# Designing a Minibinder Around an Arginine on a Greasy Helix

An arginine stands out at this site, on a target helix that otherwise offers a binder mostly isoleucine, leucine and valine. Greasy side chains suit its neighbors, while the arginine itself invites a negative charge. The target is a YacC family pilotin-like protein from Enterobacterales, and the binder is a 68-residue minibinder. Every structure and every outcome below is computed; nothing here has been measured.

Target sequence: MKKFLQLMCLSTLLTWSASSLALTESEAEDMADLTAVFVFLKNDCGYQNLPNGQIRRALVFFAQQNQWDLSNYETYNMKALGEDSYRDLSGIAIPTAKKCKALARDSLSLLAYVK

Starting design: SEDVANMSDEELMERIERLADRFIEDLQDAVKNGKAAAKGSRSARRASPGSLLYRIESRLRALAARDA

Structure prediction before any mutation:
């Protein structure tokens, strides 16, 4: 906090000044869960037109709104976490059409908001 | 904090975006190849009540019950 008063035009939105905690395992799992939802929409729900760039922006926006410290992001095996999340989502015993409708309503509005 | 502080705000953002982009592509690849599409794996249920996936499942079950 103290050093930031000199350089107010520096972005403190990615700041380490609040709590200074690295990304936790549960936070990484939430990112993986969210990504798995978007991939499910693209692969299983017919939303093939979702650009990967928009998904990326939504993930970054989500982390920023929760003020997560992404500096240790690379220490997580996000691919493995995402695969686990996708498998669990796909395995929920509810018809795919119902999953698609509910997930699209909740997640596509986030994508439109961060466009 | 000195190593991260040497990066401009724009450079740090670009690094995070590249890492996220790789993650999205890798997951899409795994799904397309069928590696993550295995249904019926019950041993992989580690979602806690606080996780996003647990909340998604609860919401889906509530919607399904409403249609019954």
């Amino acid at each position: 906090m103290k050093k930031f008063l000199q350089l107010m035009c520096l972005s403190t939105l990615l700041t380490w000044s609040a709590s200074s905690l690295a990304l936790t395992e549960s936070e990484a799992e939430d990112m993986a869960d969210l990504t798995a939802v978007f991939v499910f929409l693209k692969n299983d729900c017919g939303y093939q037109n979702l650009p990967n760039g928009q998904i990326r922006r939504a993930l970054v926006f989500f982390a920023q709104q929760n003020q997560w410290d992404l500096s240790n992001y690379e220490t997580y095996n996000m691919k493995a976490l995402g695969e686990d999340s996708y498998r669990d989502l796909s395995g929920i015993a509810i018809p795919t059409a119902k999953k698609c409708k509910a997930l699209a309503r909740d997640s596509l509005s986030l994508l439109a908001y961060v466009k | 904090s000195e190593d991260v502080a040497n990066m401009s705000d724009e450079e740090l953002m670009e690094r995070i975006e590249r890492l996220a982009d790789r993650f999205i592509e890798d997951l899409q690849d795994a799904v397309k190849n069928g590696k993550a599409a295995a249904k019926g794996s019950r041993s992989a249920r580690r979602a806690s009540p606080g996780s996003l996936l647990y909340r998604i499942e609860s919401r889906l079950r509530a919607l399904a019950a409403r249609d019954a």

The arginine is the target's R56. In the starting model, the binder's first helix lies near it, with D21 forming a salt bridge to R56 and I24 packing beside it. The second helix reaches the target's D30, D33 and L34, and the loop between the helices runs near E83. The starting design is the first current lead, and each variant is built on whichever design holds that place.

## 1. R15L/E17W/I56N

Problem: What happens when two charged residues on helix 1 become hydrophobic and an isoleucine on helix 2 becomes polar?

Solution: Predicted affinity is far lower, and the current lead stays. In the lead, R15 forms a salt bridge with the target's E74, E17 packs against R56, and I56 lightly touches V37, L89 and L103. The variant's modelled pose is too uncertain to read new contacts from. Losing the charge opposite E74 may contribute, but the three mutations can't be separated.

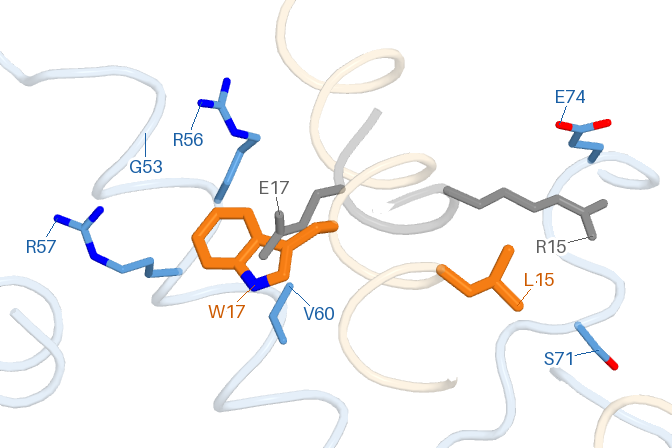
Close-up of R15L and E17W, with the old side chains in gray, the new ones in orange and target residues such as R56, V60 and E74 in blue. The close-ups each come from a single predicted structure, whose polar contacts are dashed; the text follows the consensus of the predictions, so the two can differ.

## 2. L12R/Q28L/A44P

Problem: Can helix 1 take an arginine at 12 and a leucine at 28 while the loop takes a proline at 44?

Solution: The variant ranks about level with the current lead, which stays. Q28 packs on the target's V39 and hydrogen-bonds to N52; L28 gives up that bond but packs on V39 and K42. Position 12 has no steady target contact either way, and position 44 only grazes D88. Elsewhere, R15 gains a hydrogen bond to the backbone of L70 while M13 loses V60. The added nonpolar packing at 28 may offset the lost polar contact.

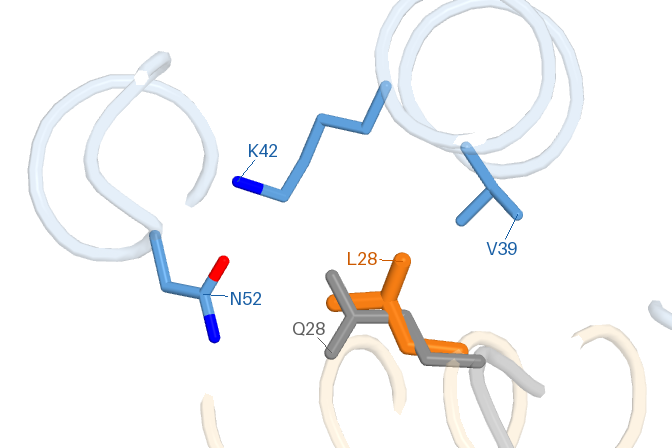
Close-up of Q28L near the target's V39, K42 and N52.

## 3. V4P

Problem: Does a proline matter at position 4, in the loop leading into helix 1?

Solution: The modelled interaction is essentially unchanged, so the current lead stays. Neither V4 nor P4 makes a steady contact with the target, which probably explains the flat result.

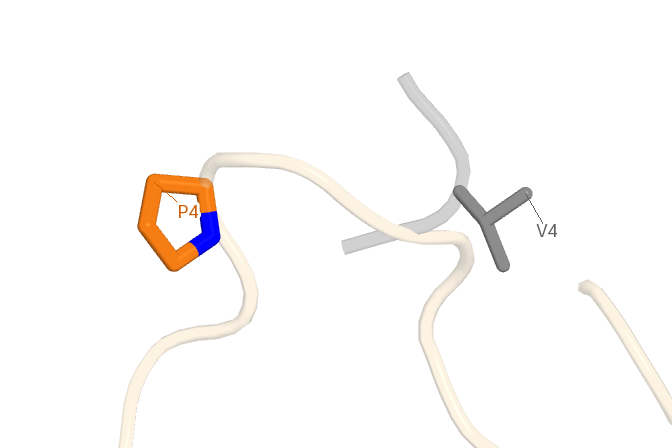
Close-up of V4P, with the old binder laid onto the new pose and no target residue near enough to be drawn.

## 4. A20L

Problem: What does a larger nonpolar side chain do at position 20 of helix 1?

Solution: Predicted affinity is higher, and this variant becomes the current lead. A20 only grazes the target's R56, whereas L20 packs on R56, L59 and Y73. L12 also gains S71, I16 gains Y73, and the backbone of A38 hydrogen-bonds to R87. The likeliest reason is that leucine is big enough to cover nonpolar surface that alanine leaves open.

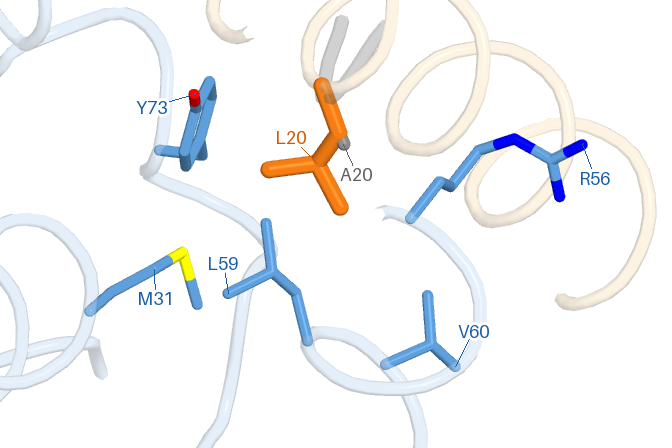
Close-up of A20L beside the target's R56, L59 and Y73.

## 5. V4M/A30S/R46M

Problem: How does the lead respond to a methionine at 4, a serine at 30 on helix 1 and a methionine at 46 in the loop?

Solution: It barely responds, and the current lead keeps its place. S30 still packs on the target's E83 and adds a hydrogen bond to it. M46 packs on D88 and I92, where R46 has no steady contact. M4 touches nothing steadily. K39, S43 and R59 also gain contacts, while A38 loses its backbone hydrogen bond to R87. The contacts don't explain why these gains bring no predicted benefit.

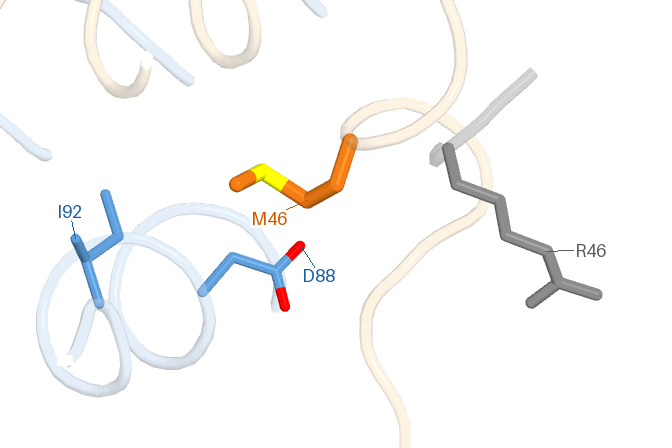
Close-up of R46M near the target's D88 and I92.

## 6. L12F

Problem: Is an aromatic ring useful at position 12 on helix 1?

Solution: The variant ranks about the same, and the current lead stays. L12 packs on the target's S71; F12 keeps that contact and adds L70. Farther off, A36 loses its packing on Y86 and A38 its backbone hydrogen bond to R87. Those losses may cancel the small local gain.

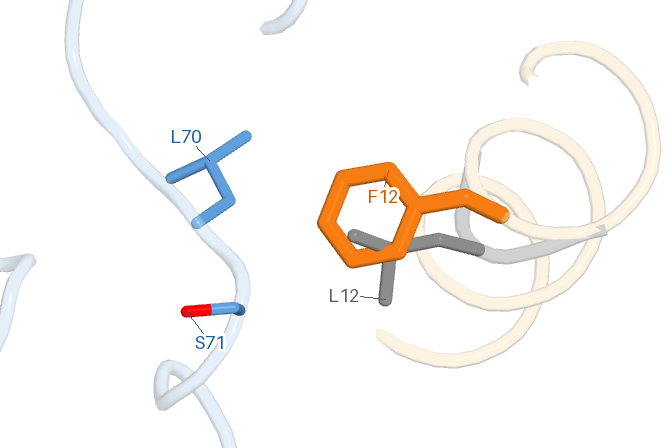
Close-up of L12F with the target's L70 and S71.

## 7. A37L/L53M/R66G

Problem: What follows from a leucine at 37 in the loop, a methionine at 53 on helix 2 and a glycine at 66 near the end of the chain?

Solution: The modelled interaction gets stronger, and this variant is the new current lead. A37 has no steady contact, while L37 packs on the target's Y86. M53 keeps its backbone hydrogen bond to D33 and its packing on D33, D88 and L89, and adds S85. Position 66 touches nothing steadily before or after. The new nonpolar contact with Y86 is a plausible help, but no mutation here is tested alone.

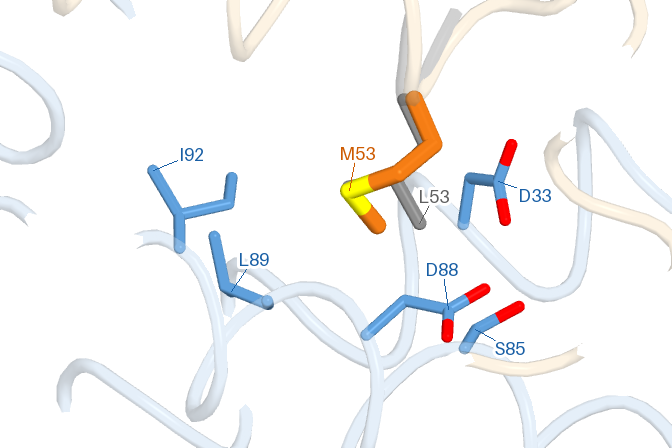
Close-up of L53M among the target's D33, S85, D88 and L89.

## 8. K35E/I56V/L60I

Problem: What if the charge at loop position 35 is reversed, while two nonpolar residues on helix 2 change shape?

Solution: Predicted affinity is higher again, and this variant takes over as the current lead. E35 comes lightly near the target's K79, where K35 has no steady contact. V56 packs on V37, which I56 only grazes. L60 packs on K99 alone; I60 reaches I92, I94, K99 and L103. R42 also gains a salt bridge with D84. The wider nonpolar contact at 60 may matter, though the three mutations share the credit.

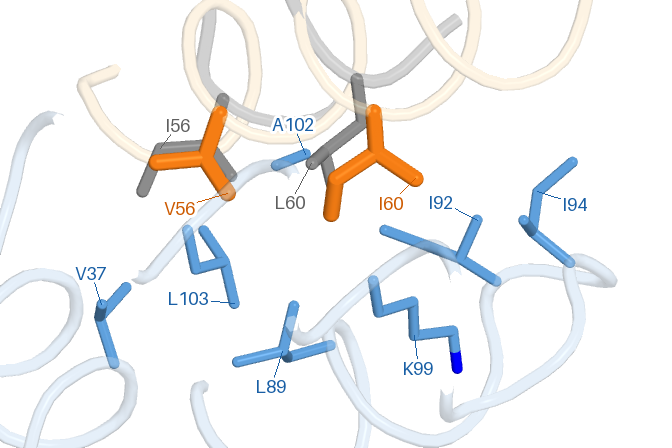
Close-up of I56V and L60I near the target's V37, I92, I94, K99 and L103.

## 9. I24L/D26Q/L37I

Problem: Can two nonpolar residues be swapped for close relatives while D26 on helix 1 loses its charge?

Solution: The ranking hardly moves, so the current lead remains. L24 keeps the target's N52 and I55 but loses R56 and L59. Q26 still packs on K79, and I37 keeps Y86 but drops R87. With such similar side chains, the remaining contacts are perhaps enough.

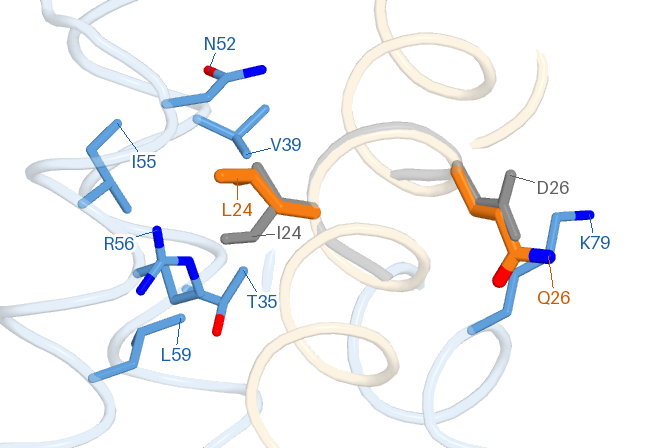
Close-up of I24L and D26Q near the target's N52, I55, R56, L59 and K79.

## 10. L52A

Problem: How much side chain does position 52, at the start of helix 2, need?

Solution: Trimming it makes the variant rank far lower, and the current lead stays. A52 keeps the backbone hydrogen bond to the target's D30 and the packing on D30 and D33, but loses L34. S41 and R42 also lose polar contacts with D84. Alanine is probably too small to fill the space beside L34.

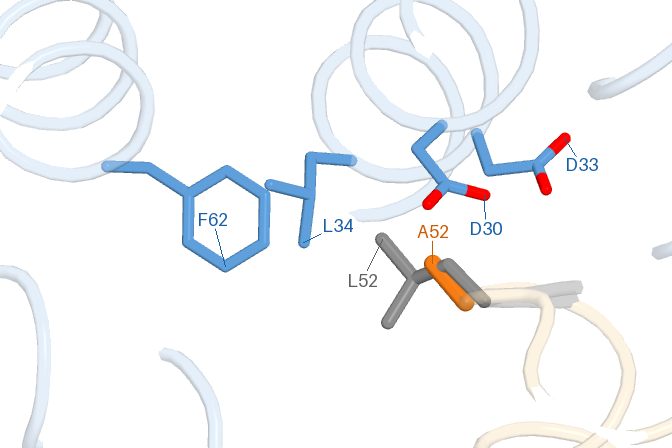
Close-up of L52A with the target's D30, D33 and L34.

## 11. V31M/I60L/L63F

Problem: Does helix 1 accept a methionine at 31 while helix 2 takes a leucine at 60 and a phenylalanine at 63?

Solution: The modelled interaction gets weaker, and the current lead holds. M31 keeps the target's Y86 and gains E83, but loses V39 and N43. L60 loses I92 and I94. F63 keeps A102 and adds K98, K101 and R105. S41 and R42 lose their contacts with D84. The lost nonpolar contacts may outweigh what F63 adds, though the mutations are not separated.

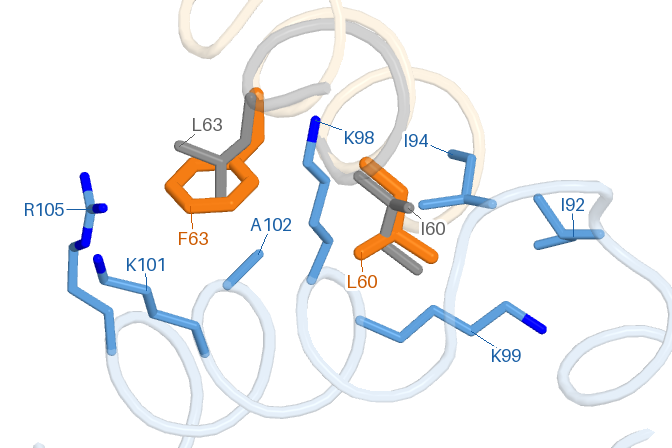
Close-up of I60L and L63F near the target's I92, I94, K98, K99 and A102.

## 12. R42H/A44I/L52W

Problem: What do a histidine at 42, an isoleucine at 44 and a tryptophan at 52 do together?

Solution: Predicted affinity falls by a large margin, leaving the current lead in place. R42 forms salt bridges with the target's D84 and D88; H42 only grazes D84 and R87. I44 no longer packs on R87. W52 gains V37 but loses D30, including the backbone hydrogen bond. Histidine's weaker positive charge may be part of the cause, alongside the changes at 52.

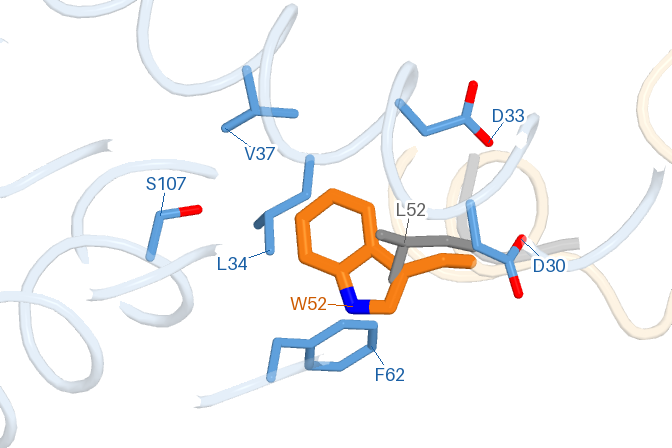
Close-up of L52W near the target's D30, D33, L34 and V37.

## 13. K39I/S41E/M53F

Problem: Can the loop carry an isoleucine at 39 and a glutamate at 41, with a phenylalanine at 53 on helix 2?

Solution: The variant ranks lower, and the current lead stays. S41 hydrogen-bonds to the target's D84, while E41 only grazes D88, and R42 loses its salt bridge with D84. I39 touches R87 as lightly as K39 does. F53 keeps D33 and L89 but trades S85 for D88. A negative charge at 41 probably sits poorly near two aspartates, though the other mutations may contribute.

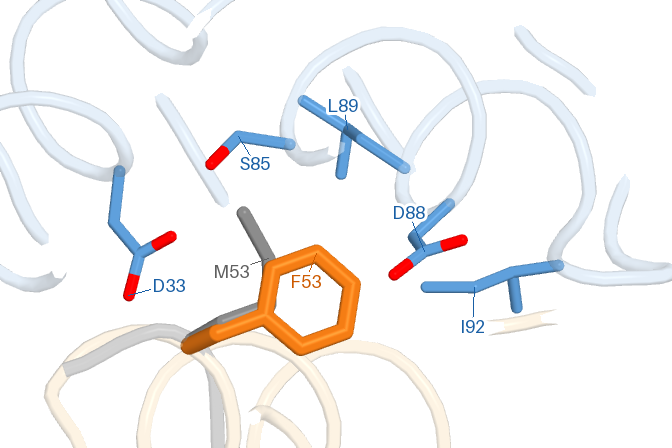
Close-up of M53F with the target's D33, S85, D88 and L89.

## 14. E57Q

Problem: Does the negative charge at position 57 on helix 2 matter?

Solution: Without it, the modelled interaction is weaker, so the current lead stays. Both E57 and Q57 pack on the target's I92, so the local contact doesn't explain the drop. Elsewhere, S41 and R42 lose contacts with D84, and M53 trades L89 for D88. Since the two side chains are similar in size, the lost charge is the likelier cause.

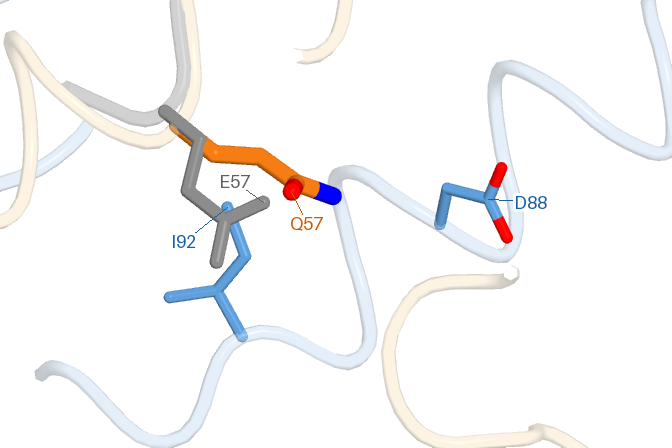
Close-up of E57Q near the target's D88 and I92.

## 15. Q28L/E57Q/I60L

Problem: What happens when E57Q is joined by leucines at 28 and 60?

Solution: Predicted affinity is lower than the current lead's, and the lead stays. L28 keeps the target's V39 and K42 but loses the hydrogen bond to N52. L60 keeps I92, I94 and K99 but loses L103. Q57 still packs on I92. E57Q also ranks lower alone, so it may account for much of this result; the leucines' share is unclear.

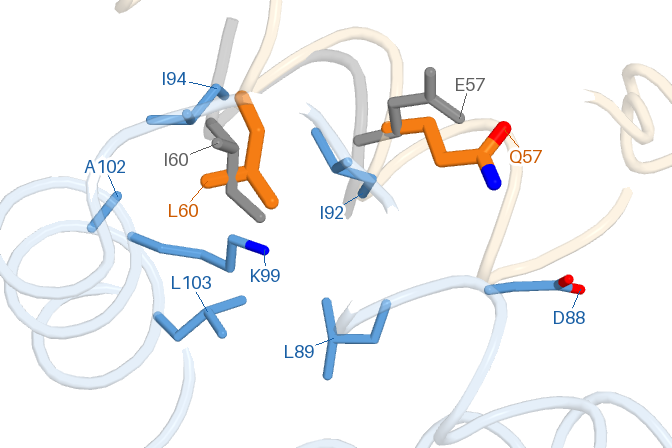
Close-up of E57Q and I60L near the target's I92, I94, K99 and L103.

## 16. L20Q/R42M/L52I

Problem: Can position 20 turn polar while 42 loses its charge and 52 becomes isoleucine?

Solution: The variant ranks lower, and the current lead is kept. Q20 hydrogen-bonds to the target's T35 and Y73 but loses its packing on L59. M42 packs on R87 and loses both salt bridges, to D84 and D88. I52 keeps every contact of L52 and adds F62. An uncharged side chain at 42 can't pair with the aspartates, a likely part of the decline.

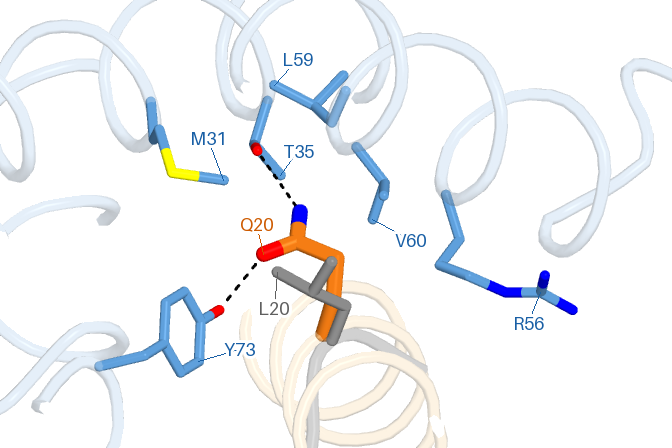
Close-up of L20Q near the target's T35, R56, L59 and Y73.

## 17. E17L/R42V/A64Q

Problem: What if 17 and 42 both become nonpolar, while 64 on helix 2 becomes a glutamine?

Solution: The modelled interaction weakens, and the current lead stands. V42 only grazes the target's R87, so the salt bridges with D84 and D88 are gone. L17 still packs on R56 but without a charge to offer it. Q64 keeps I94 and adds K98. Losing charges that complement the target is a reasonable explanation, with the shares of 17 and 42 unresolved.

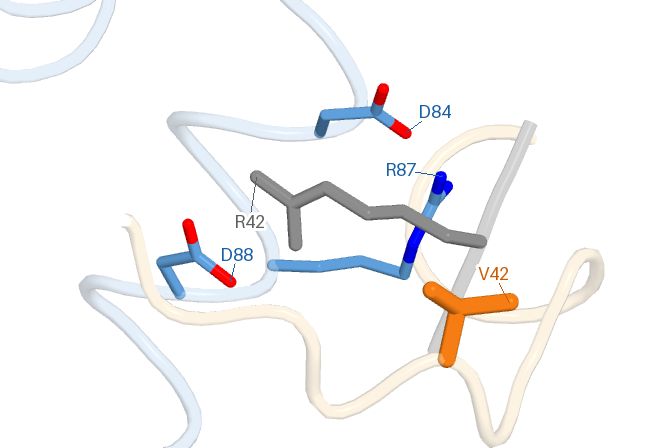
Close-up of R42V near the target's D84, R87 and D88.

## The final design

The best design overall is the variant from trial 8. It carries A20L/K35E/A37L/L53M/I56V/L60I/R66G and ranks far higher than the starting design in the predictions.

Final design: SEDVANMSDEELMERIERLLDRFIEDLQDAVKNGEALAKGSRSARRASPGSLMYRVESRIRALAAGDA

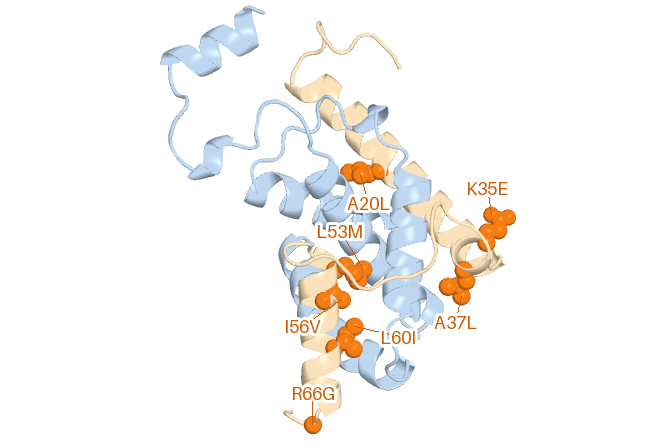
The whole final complex, with the target in pale blue, the binder in pale orange and the side chains that differ from the start as orange spheres.

## What this target wants from a binder

The predictions favor a nonpolar helix 1 face with well-placed charges. Leucine at 20 is the clearest gain, covering the target's R56, L59 and Y73. D21 pairs with R56 and R15 with E74, although D21 is never varied and R15 only alongside other mutations.

On helix 2, position 52 needs a sizable nonpolar side chain near L34: alanine alone is far worse, and tryptophan fares badly in company. Isoleucine there sits in a weaker variant too, but keeps the contacts. Isoleucine at 60 looks preferable to leucine, though never in isolation. Glutamate at 57 is worth keeping, even if its contact doesn't show why.

In the loop, the predictions favor arginine at 42, facing D84 and D88. Histidine, methionine and valine all appear in lower-ranked variants, always with other mutations. Serine at 41 suits D84 better than glutamate seems to, with the same caution. Positions 4 and 12 are forgiving, so effort is better spent elsewhere. The main things to avoid are shrinking 52 and removing the charge at 57, with a warning, less certain, against giving up the positive charge at 42.